How does a small antibody domain grip a surface where nonpolar side chains lie among charged ones? The target is a type II toxin-antitoxin system RelE/ParE family toxin, and the site spans helices and neighbouring strands that mix leucine, methionine and phenylalanine with glutamate and lysine. The binder is a 115-residue nanobody, numbered sequentially along its chain. All structures and outcomes here are computed, not measured.

Target sequence: MNNVKEYRVITTPTFEREMKKLLKRNPRAAEQTEQLLEFLKTDPYNRSGMRDIKKLTDVKEGEGQWRIRTGNYRVRYDIIGEEVVLHFVGHRR

Starting nanobody: QVQLQESGGGLVQAGGSLRLSCAASGSIGILVDWTWYRQAPGKQREWVATMFRDGSTEYASSVEGRFTLSRDNAKNTVYLQMNSLKPEDTAVYYCNLKQWGINYWGQGTQVTVSS

In the starting model, the binder's CDR3 loop sets Trp100 against target Thr11, Phe15, Glu16, Met19, Lys20, Glu34 and Leu37, with a hydrogen bond to Glu34. Beside it, Gln99 touches target Leu23, and Ile102 lies across target Lys20, Leu23 and Lys24. In CDR1, Ile30 rests on target Glu38, and its backbone hydrogen-bonds to Glu34. In CDR2, Arg53 forms a salt bridge with target Glu16.

Step 1. Once Gln99→Arg is introduced, the predicted interaction with the target strengthens greatly. Arginine keeps the contact with target Leu23 and adds a salt bridge to Glu34, which neutral glutamine cannot make. Binder Ile30 and Leu31 also settle against target Glu34, and Trp100 reaches Leu23. The charge pair and closer packing probably explain the gain, and Arg99 is carried forward.

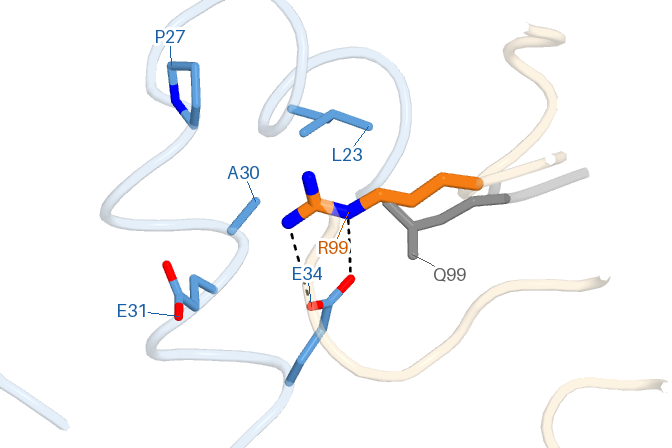
Gln99→Arg, with the old side chain gray, the new one orange, and target residues including Leu23, Glu31 and Glu34 blue. Throughout, dashed lines are the polar contacts of just the one model drawn; some don't hold up in repeat predictions, and the text doesn't count them.

Step 2. When Trp100→Phe is put into the binder, predicted affinity falls sharply. The model no longer places the binder reliably, so there are no new contacts to read. Phenylalanine is aromatic, but it is smaller and lacks the indole NH that can bond to target Glu34. Either loss may matter, and Trp100 stays.

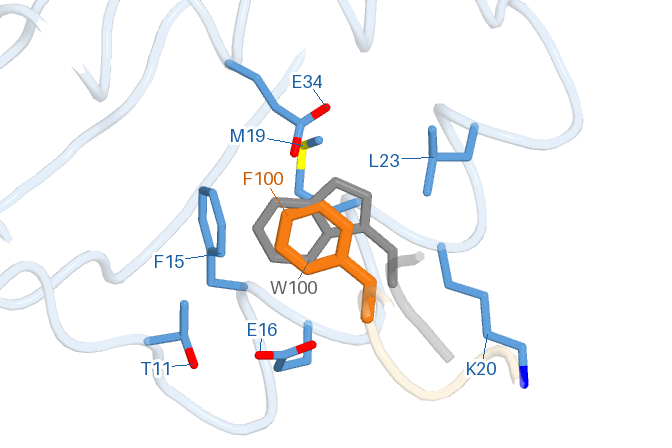
Trp100→Phe among target residues including Phe15, Met19, Leu23 and Glu34.

Step 3. There is reason to expect that Gly29→Arg with Trp100→Val makes binding much weaker. No dependable binding geometry emerges. Gly29 only grazes target Glu34, whereas Trp100 covers a broad patch that valine could hardly span. Losing the ring is the likelier cause, but the pair does not separate the effects, and both mutations are dropped.

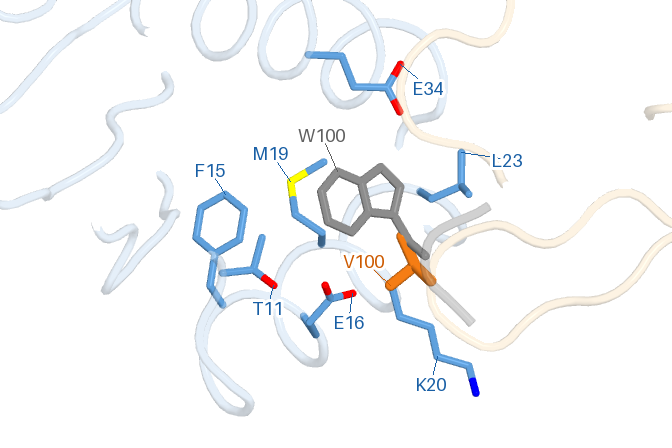
Trp100→Val, with the variant laid onto the earlier design's pose, beside target Phe15, Met19, Leu23 and Glu34.

Step 4. Arg53→Asn, binder against the target: a predicted regression from the best design so far. The salt bridge to target Glu16 disappears and the binder shifts. Asn53 hydrogen-bonds to the backbone of target Val9, and its own backbone to Lys41. Binder Leu31 meets target Val9, and binder Phe52 and Asp54 meet target Arg8. Meanwhile CDR1 loses its hydrogen bonds from Ser27 to target Glu31 and from Ile30 to target Glu34. The new contacts apparently do not repay the losses, and Arg53 stays.

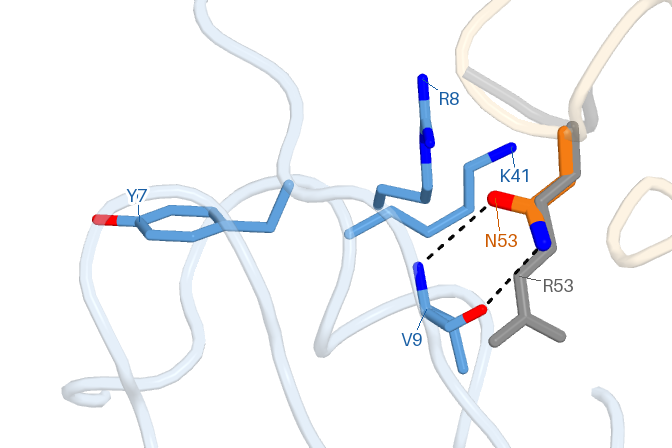
Arg53→Asn, with the old binder laid onto the new pose, near target Tyr7, Arg8, Val9 and Lys41.

Step 5. Against the target, Arg99→Gln with Trp100→Tyr makes for a worse binder in the model. Gln99 still touches target Leu23 but gives up the salt bridge. Tyr100 keeps a hydrogen bond to target Glu34 and picks up Lys20, yet loses Thr11, Phe15, Leu23 and Leu37. CDR1 trades contacts at target Glu31 and Glu34 for Val9, Leu37 and Lys41. Undoing step 1 could account for the decline by itself, so tyrosine's share is unclear. Neither mutation is kept.

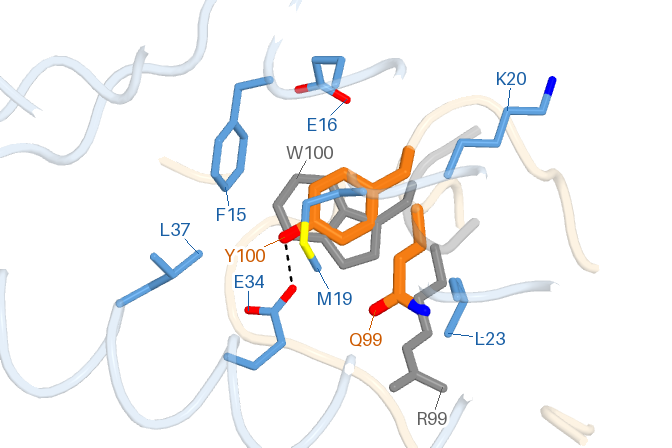
Trp100→Tyr and Arg99→Gln, with target residues including Met19, Leu23, Glu34 and Leu37.

Step 6. Once Ile102→Thr is introduced, the modelled interaction weakens. Isoleucine spans target Lys20, Leu23 and Lys24, while the smaller, more polar threonine only brushes Lys20. Binder Trp100 also loses target Leu23. Lysine has a long hydrocarbon stem beneath its charge, so this patch probably suits a nonpolar partner. Ile102 remains.

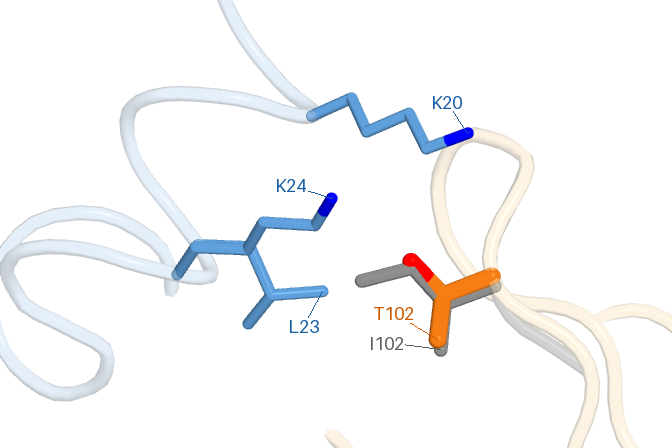
Ile102→Thr beside target Lys20, Leu23 and Lys24.

Step 7. When Arg53→Ser goes into the binder, computed affinity falls. Short, uncharged serine finds no lasting contact to replace the salt bridge with target Glu16. Binder Trp100 and Ile102 also come away from target Leu23, which suggests that the CDR2 bridge helps to seat CDR3. The mutation is set aside.

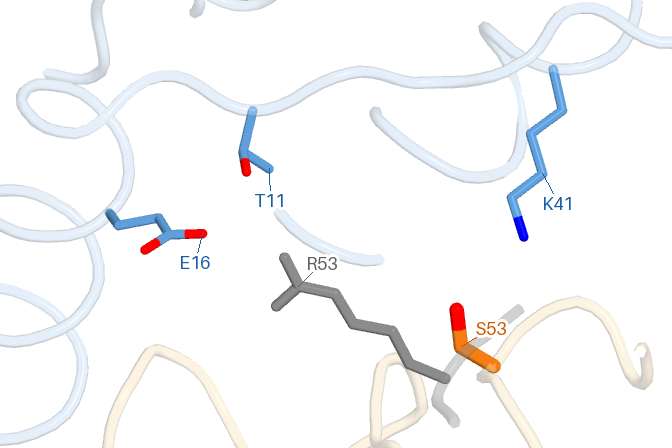
Arg53→Ser with target Thr11, Glu16 and Lys41.

Step 8. Arg53→His can be expected to make binding weaker. Histidine is shorter than arginine and mostly neutral at physiological pH, and here it skims target Val9 instead of pairing with Glu16. Binder Ile30 loses its backbone hydrogen bond to target Glu34, and Leu31 and Trp100 stop packing against that residue. Arg53 stays, and all the replacements tried point to a need for its reach and charge.

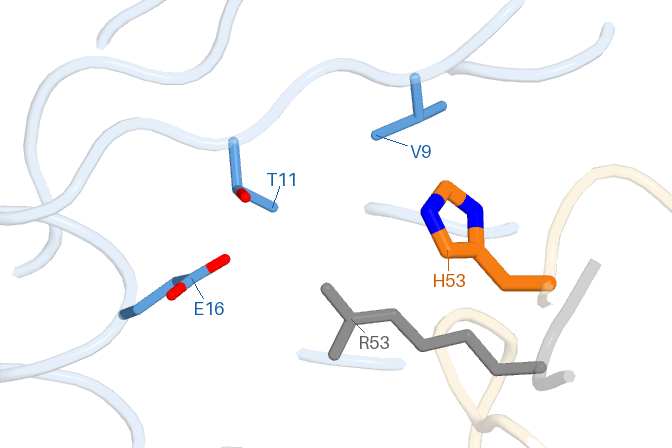
Arg53→His with target Val9, Thr11 and Glu16.

Step 9. Ser27→Lys with Glu58→Lys, binder against the target: a predicted improvement on the best design so far. In CDR1, Lys27 lies against target Glu31, where serine made a hydrogen bond. Position 58 in CDR2 has no persistent target contact before or after. Binder Ile30 gains target Lys41, while Ile30 and Leu31 lose their hold on target Glu34. These contacts do not explain the gain. A more positive binder may suit the site's glutamates, but neither mutation can be credited alone. Both are carried forward.

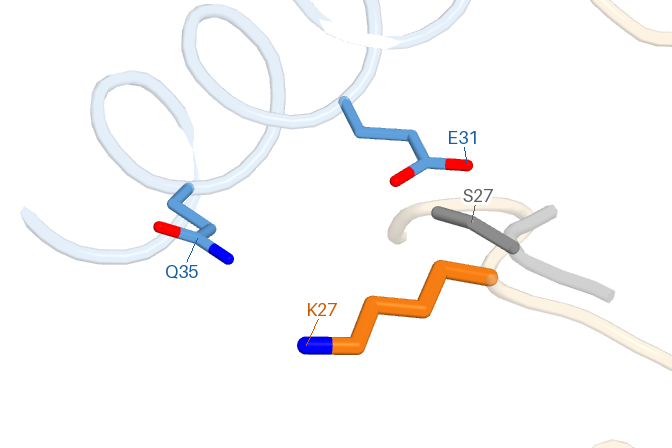
Ser27→Lys, with the old binder laid onto the new pose, near target Glu31 and Gln35.

Step 10. Against the target, Arg99→Asn is predicted to make a much worse binder. Asparagine scarcely reaches target Leu23 or Glu34, so both the packing and the salt bridge go. Binder Lys27 now pairs with target Glu31, and Ile30 gains contacts with target Glu34 and Leu37, apparently without compensating. As in step 1, a long cationic side chain seems best here, and Arg99 is retained.

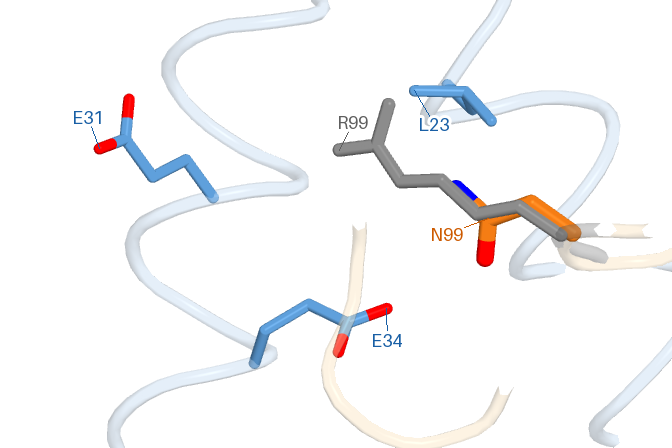
Arg99→Asn with target Leu23, Glu31 and Glu34.

Step 11. Once Ile30→Phe is introduced, the predicted interaction strengthens. The CDR1 ring keeps isoleucine's contacts with target Glu38 and Lys41 and extends to Val9 and Leu37. It probably buries more nonpolar surface where the target's helix meets its strand. Phe30 joins the best design so far.

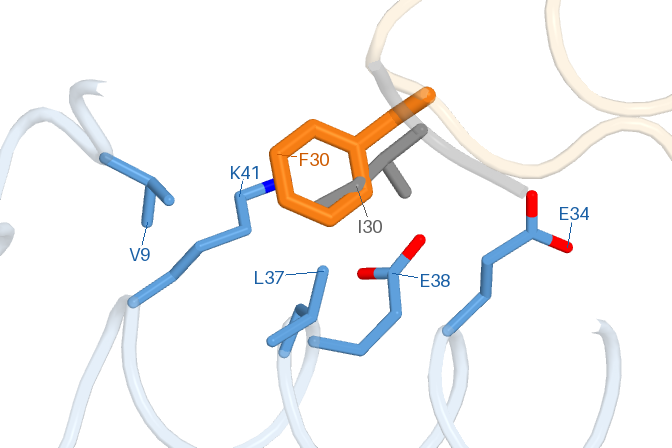
Ile30→Phe among target Val9, Glu34, Leu37, Glu38 and Lys41.

Step 12. When Trp100→Tyr and Ile102→Val are put into the binder, expected affinity falls. Tyr100 hydrogen-bonds to target Glu34 and rests on it, Met19 and Leu23, but leaves Thr11, Phe15, Glu16 and Leu37. Val102 holds only target Lys20. Binder Lys27 gains a salt bridge to target Glu31, and Leu31 meets target Thr11. Both smaller side chains cover less of the target, so either could be responsible, and neither is kept.

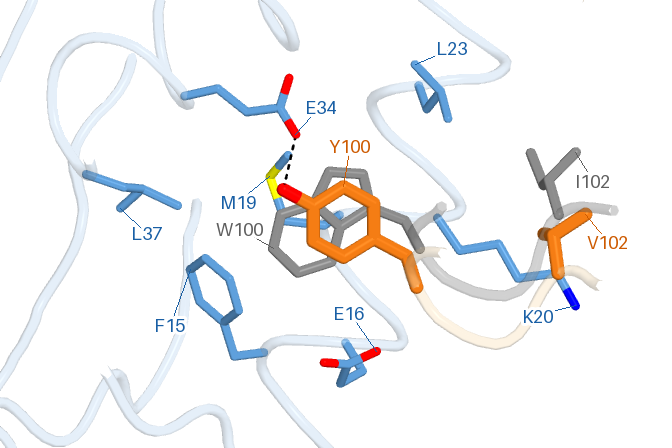
Trp100→Tyr and Ile102→Val, with target residues including Met19, Lys20, Leu23 and Glu34.

Step 13. There is reason to expect that Tyr104→His makes binding weaker. This CDR3 tyrosine only just meets target Leu23, and histidine makes no stable contact. Yet binder Arg99, Trp100 and Ile102 all lose Leu23, while Lys27 pairs with target Glu31 and Trp100 leans onto target Glu34. Tyrosine may therefore act indirectly, by supporting the loop's shape. It stays.

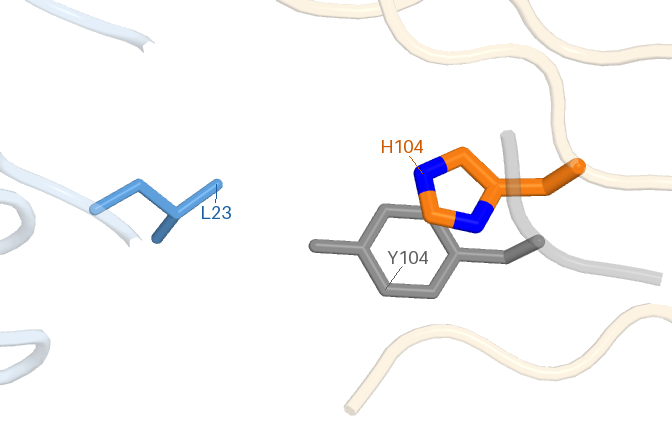
Tyr104→His near target Leu23.

Step 14. Ile102→Asn, binder against the target: a computed regression from the best design so far. The polar amide makes only glancing contact with target Lys20 and Leu23 and misses Lys24. Binder Trp100 exchanges packing on target Leu23 for Glu34, and Leu31 gains target Val9. As with threonine, lost nonpolar coverage is the likely cost, and Ile102 is retained.

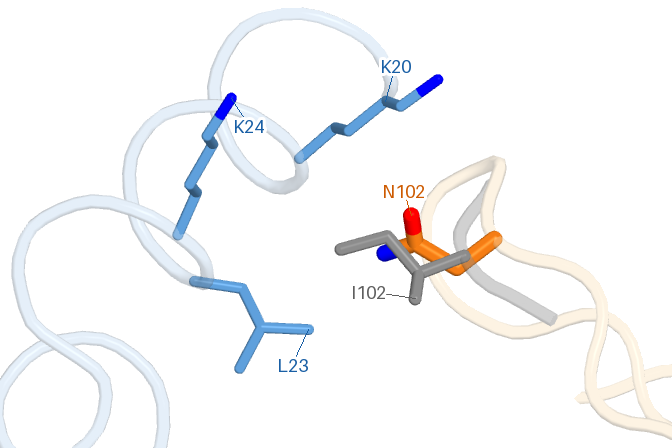
Ile102→Asn beside target Lys20, Leu23 and Lys24.

Step 15. Against the target, Gly29→Pro with Leu31→Tyr makes for a worse binder by prediction. Pro29 presses on target Glu34, which glycine only grazed. Leu31 lightly touched target Val9, Thr11, Leu37 and Leu86, whereas Tyr31 sits against Glu34, Leu37 and Glu38 and hydrogen-bonds to Glu38. However, binder Phe30 loses target Val9 and Leu37, the contacts it brought in step 11. Tyrosine may crowd its neighbour, or proline may restrict the loop. Both are dropped.

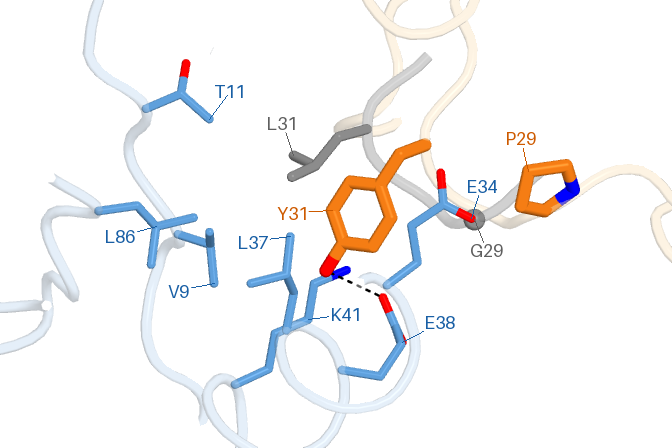
Leu31→Tyr and Gly29→Pro, with target residues including Val9, Glu34, Leu37 and Glu38.

Step 16. Once Trp100→Glu is introduced, the modelled interaction weakens greatly. The binder has no trustworthy placement. A carboxylate replaces the broad ring in a spot lined by target Phe15, Met19 and Leu37 and flanked by Glu16 and Glu34, so lost packing and charge repulsion are both plausible. Trp100 stays.

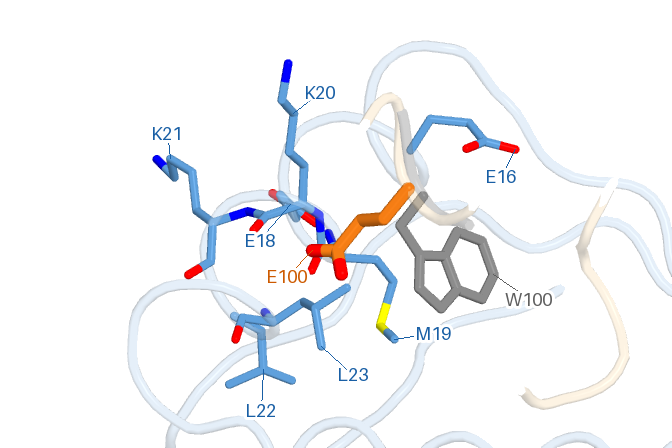
Trp100→Glu, with the variant laid onto the earlier design's pose, near target Glu16, Met19, Lys20 and Leu23.

The best design overall is the one from step 11, carrying Ser27→Lys, Ile30→Phe, Glu58→Lys and Gln99→Arg. It is predicted to bind far better than the starting nanobody, and its interface is modelled with confidence.

Final nanobody: QVQLQESGGGLVQAGGSLRLSCAASGKIGFLVDWTWYRQAPGKQREWVATMFRDGSTKYASSVEGRFTLSRDNAKNTVYLQMNSLKPEDTAVYYCNLKRWGINYWGQGTQVTVSS

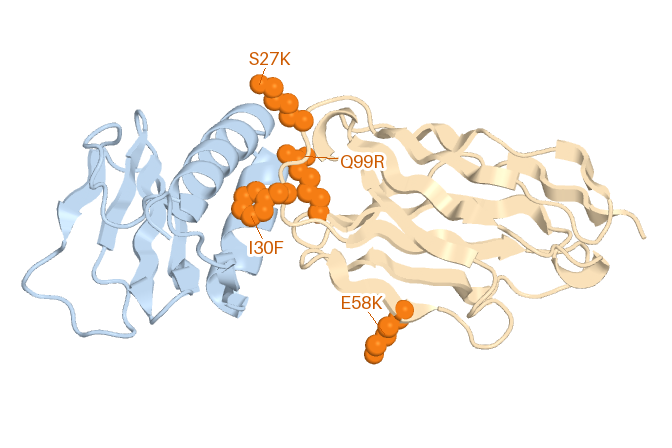
The whole final complex, with the target pale blue, the binder pale orange, and side chains that differ from the start as orange spheres.

Against this target, the predictions favor a nonpolar core flanked by long positive side chains. At its centre is binder Trp100, whose ring covers target Phe15, Met19, Leu23 and Leu37 while hydrogen-bonding to Glu34. Arginines at binder positions 99 and 53 pair with target Glu34 and Glu16, respectively. Isoleucine at 102 covers target Leu23 and the adjacent lysines, and phenylalanine at 30 reaches target Val9 and Leu37. Binder Tyr104 is favored despite little direct contact, and lysines at 27 and 58 are favored as a pair.

The same predictions argue against a smaller or acidic residue at binder position 100, shorter neutral residues at 53 or 99, and polar ones at 102. They also caution against CDR1 changes that add contacts of their own at the expense of Phe30's packing.